Client: The target is riboflavin kinase from Staphylothermus marinus.

Target sequence: MPIKLKGKIVSGLGVGAKYVQLYRGVFNKYLGIDPYPGTLNIDIGQDFFIYTKKLKAKIIPPPRKGLGCVLAYPGILMGIKIYVIKPCITNHGRNILEIISDKNLRKTLNLKDNDIVEIIIYDEEDYSYI

Starting antibody Fv: VH: QVQLQESGPGLVKPSETLSLTCTVSGFLGNNDIFHWVRQAPGKGLEWLGVIQLTGRPRYNTPFTSRLTISVDTSKNQFSLKLSSVTAADTAVYYCARSEFGALDHWGQGTLVTVSS VL: EIVLTQSPDFQSVTPKEKVTITCRASQSVYSTLHWYQQKPDQSPKLLIKHASILESGIPSRFSGSGSGTDFTLTINSLEAEDAATYYCQQALSGVPTFGQGTKLEIK

In silico complex, binder last:
Amino acid sequence: MPIKLKGKIVSGLGVGAKYVQLYRGVFNKYLGIDPYPGTLNIDIGQDFFIYTKKLKAKIIPPPRKGLGCVLAYPGILMGIKIYVIKPCITNHGRNILEIISDKNLRKTLNLKDNDIVEIIIYDEEDYSYI
Amino acid sequence: QVQLQESGPGLVKPSETLSLTCTVSGFLGNNDIFHWVRQAPGKGLEWLGVIQLTGRPRYNTPFTSRLTISVDTSKNQFSLKLSSVTAADTAVYYCARSEFGALDHWGQGTLVTVSS
Amino acid sequence: EIVLTQSPDFQSVTPKEKVTITCRASQSVYSTLHWYQQKPDQSPKLLIKHASILESGIPSRFSGSGSGTDFTLTINSLEAEDAATYYCQQALSGVPTFGQGTKLEIK
């Protein structure tokens, strides 16, 4: 079953764009998107790990030696294809989801900090049939 | 623009296997998802199954023992085989494409009658 | 299995009237609900996707609303060509189900 999450849009730390650019090739190869260089960050108020136990992520290998792999959870935000991305090696206590898309989500959806949004996150296996 | 066309025999004898092919023309994206849906005369729509281009199908539960869906990417075709048919399998059979669960392209449909 | 129940099963309607058709899901499908129009001897045609998004080429008199379990298709000013059977459909986990259909006739 897919999971609906509600969250508040927050500002990132400014490193999301560089991270997405560094991984652009593997995101294109394994997710089939050319990502907008940046992340939309949402605060869901609880650790995302609670949900990841029941979801199969797409595992994105590192683009080169010395970099980490990424877990990608497919989803939909207001009718637009998204991925929630997460480092394969991670600490607990992360309430902030980092979202990538082939679109500039803030501009396309007229989203601002503190707006409340809902996303639907799918198991990768189920998503491959939708 | 994607176009779909069903083909196959219009008459099938009871206990035999119904076999249909959907031919897809136009541009195929890597994320195309294809379905079979049927409609008995005067009845509603019944989903039969889905297949992705990797060739992994999913079936509606009542049909899991009789239904096979497959894809041949070299011919841009996907197929339906329904074994051990009865009069209850008489229907118009549609193939369709979906995006995020919405079936946005449909074939014209083909009537299959199960009769002696 | 997620069962979709439409209301009404049948409605006789007058042109230029506002028509509403409802679809109730046996469990929440969030906003993953789609509406189709099927005219006699034709394939179904997608009208509304994801509860409220109008498909390209569909007249603006059609609209959809709802989320969770209760959904509505609205035809704001009915035209004679809108006589058809209407279906709702969900595919929340990649296993579609359809409502039983609502037939609209002009009279």

Consultant: Every structure and every change in binding discussed here is a computed prediction, with no measurement to confirm it.

Client: Numbering each chain sequentially, what is the verdict on light-chain T32->M: tighter, looser, or the same binding?

Consultant: Slightly tighter, by prediction, so this variant becomes the baseline. In CDR-L1, T32 only grazes the target's I120 and Y122, whereas methionine packs against its I76 and I120. The longer, nonpolar side chain probably reaches a hydrophobic patch that threonine is too short to cover.

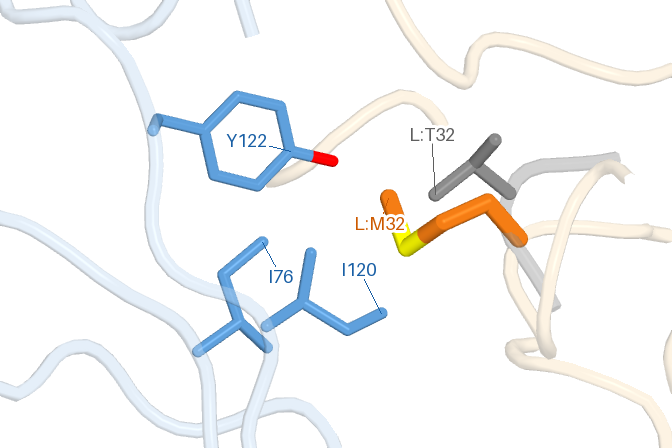
Light-chain T32->M beside target I76, I120 and Y122, with the old side chain in gray, the new one in orange and target residues in blue. Only one of the repeated predictions is pictured each time, with dashes for its possible hydrogen bonds; a bond that most other predictions lack is treated as absent in the text.

Client: Does heavy-chain R56->N help or hurt?

Consultant: Neither, as modelled, and the baseline stays. This CDR-H2 arginine makes a salt bridge with target E125 and a backbone hydrogen bond to target Y129. Asparagine keeps the backbone bond and loses the bridge, while heavy-chain Q52 gains a hydrogen bond to the backbone of target S128. Either the bridge is worth little or the new bond makes up for it.

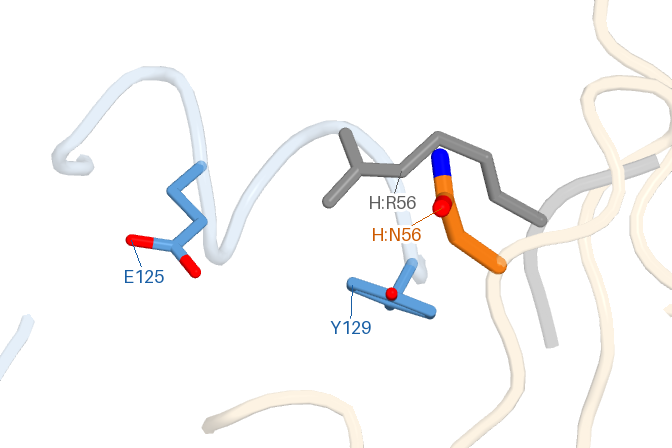
Heavy-chain R56->N with target E125 and Y129.

Client: Could heavy-chain N31->D give the binder a tighter hold on the target?

Consultant: No, the predicted hold stays similar, so N31 remains. In CDR-H1, the asparagine just brushes target K81. Aspartate instead lies against target K6 and I116 and forms a salt bridge with that lysine. The binder also sits in a different pose, so the new charge pair may be part of an exchange of contacts with no net benefit.

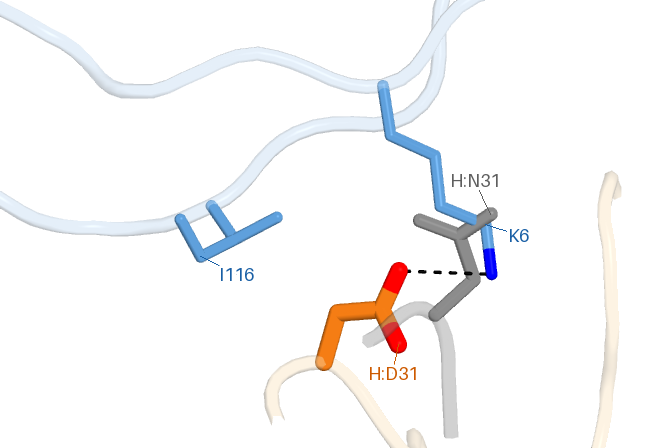
Heavy-chain N31->D near target K6 and I116, with the old binder superimposed on the new pose.

Client: What is the verdict on light-chain I53->K: tighter, looser, or the same?

Consultant: About the same in the prediction, and it is not carried forward. I53, in CDR-L2, is only marginally in contact with target M78 and G79. Lysine donates a hydrogen bond to the M78 backbone, and other contacts appear, including heavy-chain I33 against target I130. However, heavy-chain R58 loses a salt bridge with target E125, and the gains and losses may cancel.

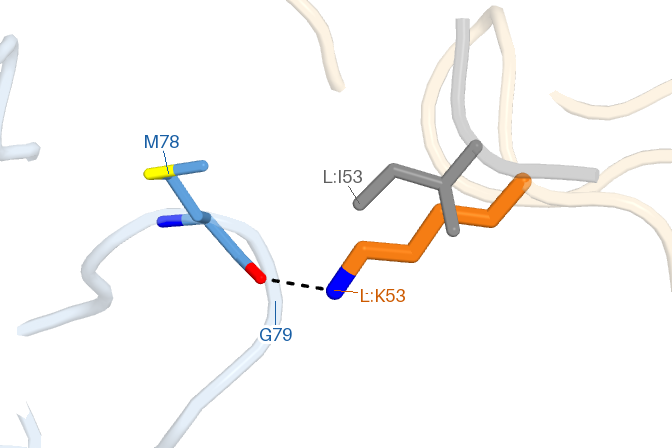
Light-chain I53->K with target M78 and G79.

Client: Does heavy-chain R56->K help or hurt?

Consultant: It is predicted to help slightly, and it joins the baseline. Like asparagine, lysine keeps the backbone hydrogen bond to target Y129 and gives up the salt bridge with target E125. Both variants suggest that this bridge is dispensable. The contacts do not explain why lysine comes out ahead.

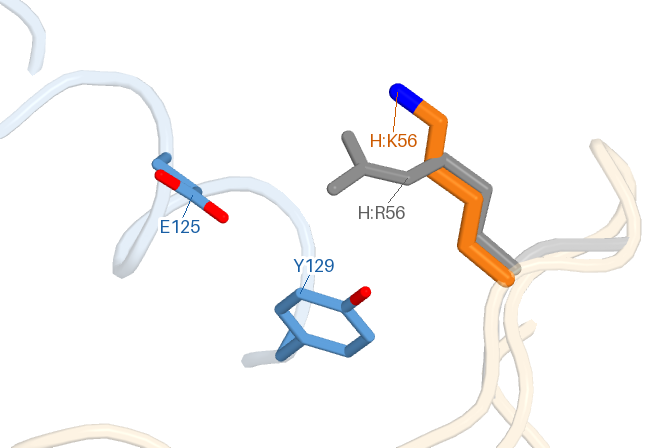
Heavy-chain R56->K with target E125 and Y129.

Client: Could heavy-chain Q52->M tighten the hold?

Consultant: No, the computed hold is looser, so the baseline keeps Q52. This CDR-H2 glutamine both hydrogen bonds to target Y129 and rests against it. Methionine packs against target S128 instead, with no hydrogen bond. Despite some new packing elsewhere, heavy-chain F100 loses target Y127, and light-chain M32 and H50 lose target I76 and G79, respectively. A plausible reading is that position 52 needs a polar tip to help seat the binder.

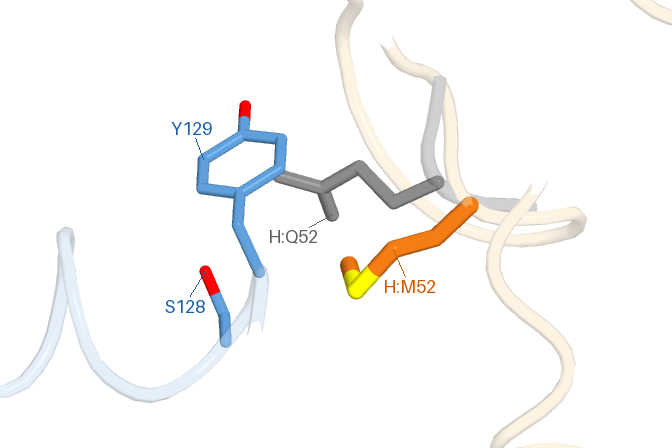
Heavy-chain Q52->M with target S128 and Y129.

Client: And heavy-chain V50->M: tighter, looser, or the same?

Consultant: Much the same, as modelled, so V50 stays. Either side chain at this CDR-H2 position packs against target Y129. Nearby, heavy-chain K56 trades its backbone hydrogen bond to that tyrosine for packing, among other shifts. Valine seems already large enough to supply the nonpolar contact.

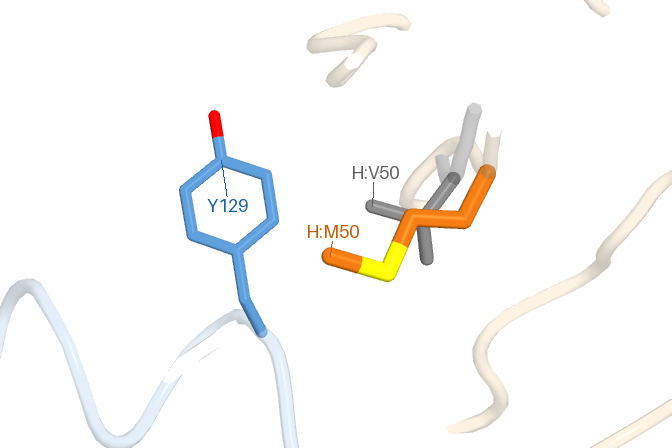
Heavy-chain V50->M with target Y129.

Client: Does light-chain L92->M help or hurt?

Consultant: It hurts predicted binding and is dropped. L92, in CDR-L3, lies against target P2 and makes a backbone hydrogen bond to target Y122. Methionine reaches target M1 as well as P2, but the bond disappears. Heavy-chain F100 also loses its packing with target Y127 and I130. Branched leucine may hold the loop in place better than flexible methionine does, which would let a side-chain substitution cost a backbone bond.

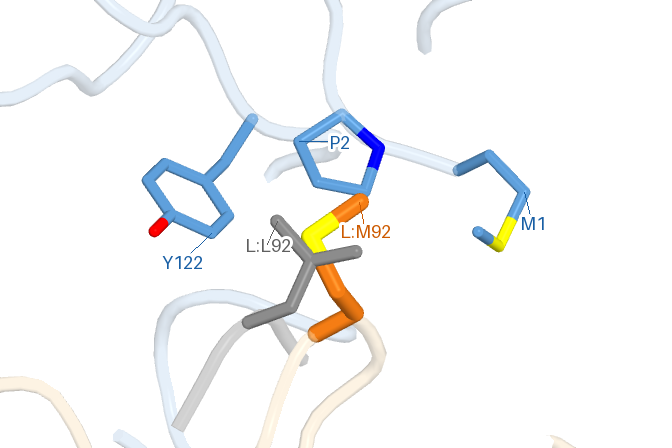
Light-chain L92->M with target M1, P2 and Y122.

Client: Could heavy-chain Q52->W together with light-chain I53->Y give a tighter hold?

Consultant: No, a far looser hold is predicted, and neither is kept. In the baseline, heavy-chain Q52 bonds to and packs against target Y129, while light-chain I53 skims target M78. The variant cannot be placed reliably on the target, so its contacts are unknown. Bulky aromatic rings might crowd the interface, but neither substitution can be blamed alone.

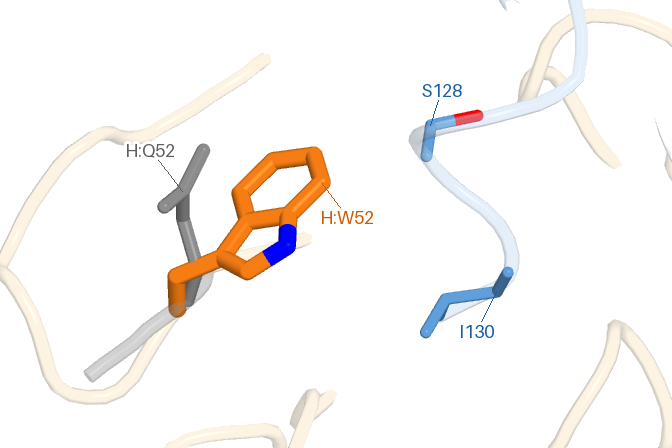
Heavy-chain Q52->W near target S128 and I130, with the old binder superimposed on the new pose.

Client: Your verdict on heavy-chain F100->W: tighter, looser, or the same?

Consultant: Looser, by prediction, so the baseline is unchanged. F100, in CDR-H3, sits against target I76, K81, Y127 and I130. Tryptophan keeps these and adds target G75 and Y122, while heavy-chain N31 gains hydrogen bonds to target K81 and Y127. Yet the backbone bonds from heavy-chain K56 to target Y129 and from light-chain L92 to target Y122 both go. The larger ring may displace the binder enough to break interactions worth more than those it adds.

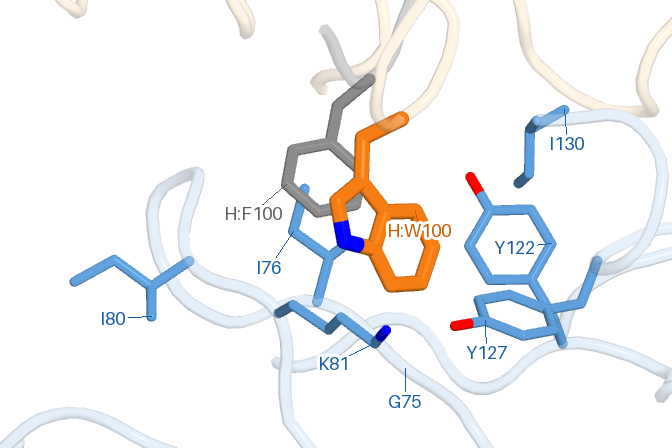
Heavy-chain F100->W with target G75, I76, I80, K81, Y122, Y127 and I130.

Client: Does heavy-chain Q52->K help or hurt?

Consultant: It helps a little in the prediction, and this variant is the new baseline. Glutamine's hydrogen bond to target Y129 gives way to one from lysine to target S128, and lysine packs against both residues. Methionine has a similar flexible chain but fares poorly here, which suggests that the ability to donate a hydrogen bond matters.

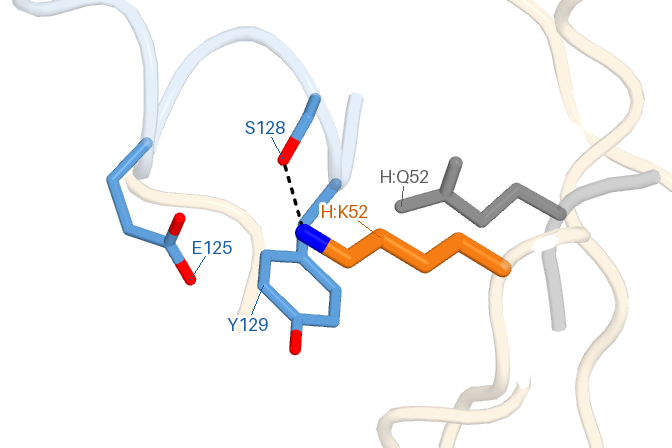
Heavy-chain Q52->K with target E125, S128 and Y129.

Client: Could heavy-chain F100->I with light-chain G94->P strengthen the hold?

Consultant: Yes, a tighter hold is predicted, and both enter the baseline. At heavy-chain position 100, isoleucine keeps target I76 and K81, gains I80 and lets go of Y127 and I130. In CDR-L3, G94 hardly meets target Y129 and I130, whereas proline packs against target D126. Heavy-chain R58 gains a salt bridge with target E125, though light-chain M32 loses target I76. Isoleucine may fit more easily and proline may stiffen its loop, but their contributions cannot be separated.

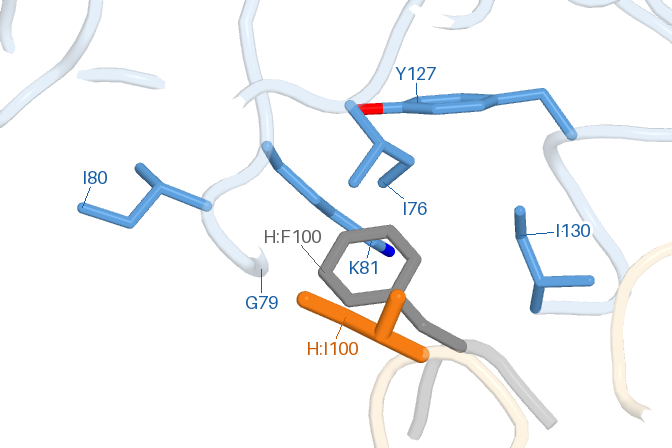
Heavy-chain F100->I with target I76, G79, I80, K81, Y127 and I130.

Client: How about light-chain Y30->V: tighter, looser, or the same?

Consultant: Tighter, as computed, and it is carried forward. The CDR-L1 tyrosine lies against target K4 and I120. Valine keeps both and adds target E118, and light-chain S28 gains a backbone hydrogen bond to K4. The smaller side chain probably lets the loop settle closer. Farther off, heavy-chain I33 and I100 pick up target I130, while I100 leaves target I76 and heavy-chain R58 loses its bridge to target E125.

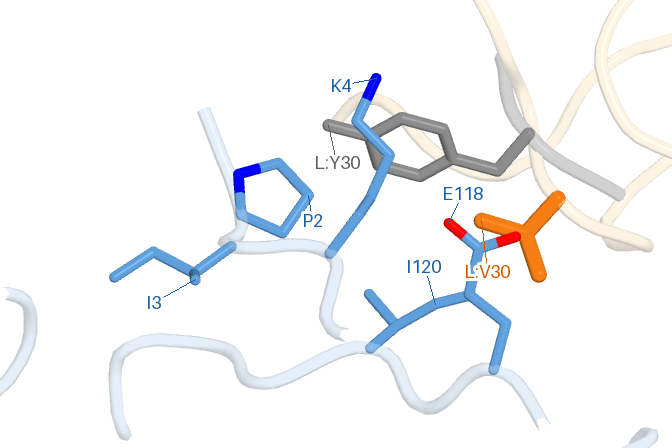
Light-chain Y30->V with target P2, I3, K4, E118 and I120.

Client: Does heavy-chain I33->F help or hurt?

Consultant: It is expected to hurt slightly, so I33 stays. This CDR-H1 isoleucine packs against target Y129 and I130. Phenylalanine also reaches target S128, but heavy-chain K52 stops packing there. The ring may compete with the lysine for space, at a cost that the restored bridge between heavy-chain R58 and target E125 does not cover.

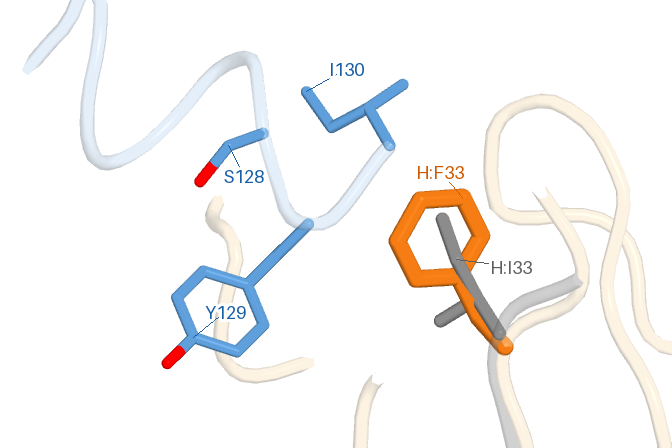
Heavy-chain I33->F with target S128, Y129 and I130.

Client: Could heavy-chain P57->S with light-chain V30->H give a tighter hold?

Consultant: No, the modelled hold is looser, and neither is adopted. In CDR-H2, P57 scarcely reaches target Y129. Serine makes a backbone hydrogen bond to it, but heavy-chain K56 loses its own. On the light chain, histidine keeps target K4 and I120 but loses E118, and S28 no longer bonds to the target's K4. That resembles the earlier tyrosine and hints that a ring fits poorly at position 30, although the serine could also contribute to the loss.

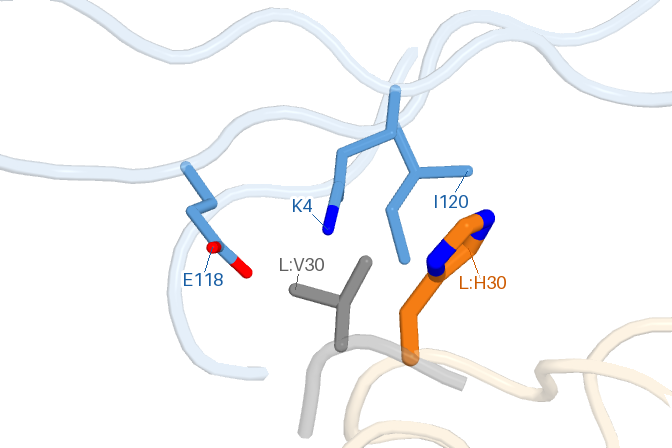
Light-chain V30->H with target K4, E118 and I120.

Client: Which design comes out best overall?

Consultant: The current baseline, with heavy-chain Q52->K, R56->K and F100->I, and light-chain Y30->V, T32->M and G94->P. It is predicted to bind far better than the starting antibody, and its interface is modelled with confidence.

Its sequence is: VH: QVQLQESGPGLVKPSETLSLTCTVSGFLGNNDIFHWVRQAPGKGLEWLGVIKLTGKPRYNTPFTSRLTISVDTSKNQFSLKLSSVTAADTAVYYCARSEIGALDHWGQGTLVTVSS VL: EIVLTQSPDFQSVTPKEKVTITCRASQSVVSMLHWYQQKPDQSPKLLIKHASILESGIPSRFSGSGSGTDFTLTINSLEAEDAATYYCQQALSPVPTFGQGTKLEIK

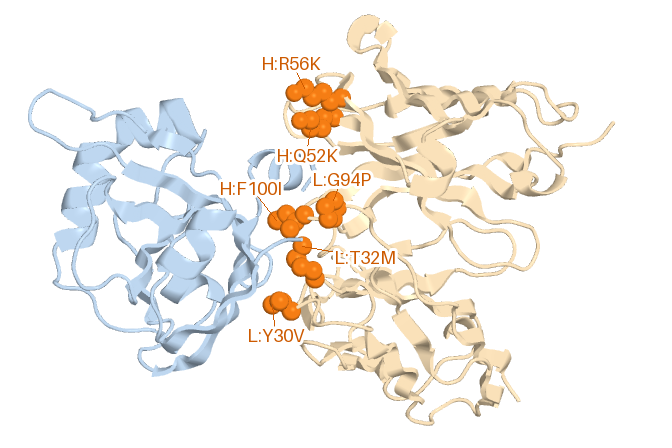
The whole final complex, with the target in pale blue, the binder in pale orange and the side chains that differ from the start as orange spheres.

Client: What does this target want from a binder?

Consultant: The predictions favor a heavy chain gathered around the target's C-terminal end, especially Y129. Modest aliphatic side chains suffice at heavy-chain 33 and 50, while 52 suits a slender hydrogen-bond donor such as lysine. Heavy-chain K56 supplies a backbone bond to target Y129, and heavy-chain R58 pairs with target D126. Heavy-chain I100, against target K81 and I130, and light-chain P94, against target D126, are favored as a pair.

On the light chain, the predictions favor nonpolar side chains around target I120: compact valine at 30, longer methionine at 32 and leucine at 92. These accompany backbone bonds from light-chain S28 to target K4 and from light-chain L92 to target Y122.

They argue against rings at light-chain 30 and heavy-chain 33, tryptophan at heavy-chain 100, and methionine at heavy-chain 52 or light-chain 92. Extra packing or another salt bridge does not reliably improve predicted binding, particularly when backbone hydrogen bonds are lost in exchange.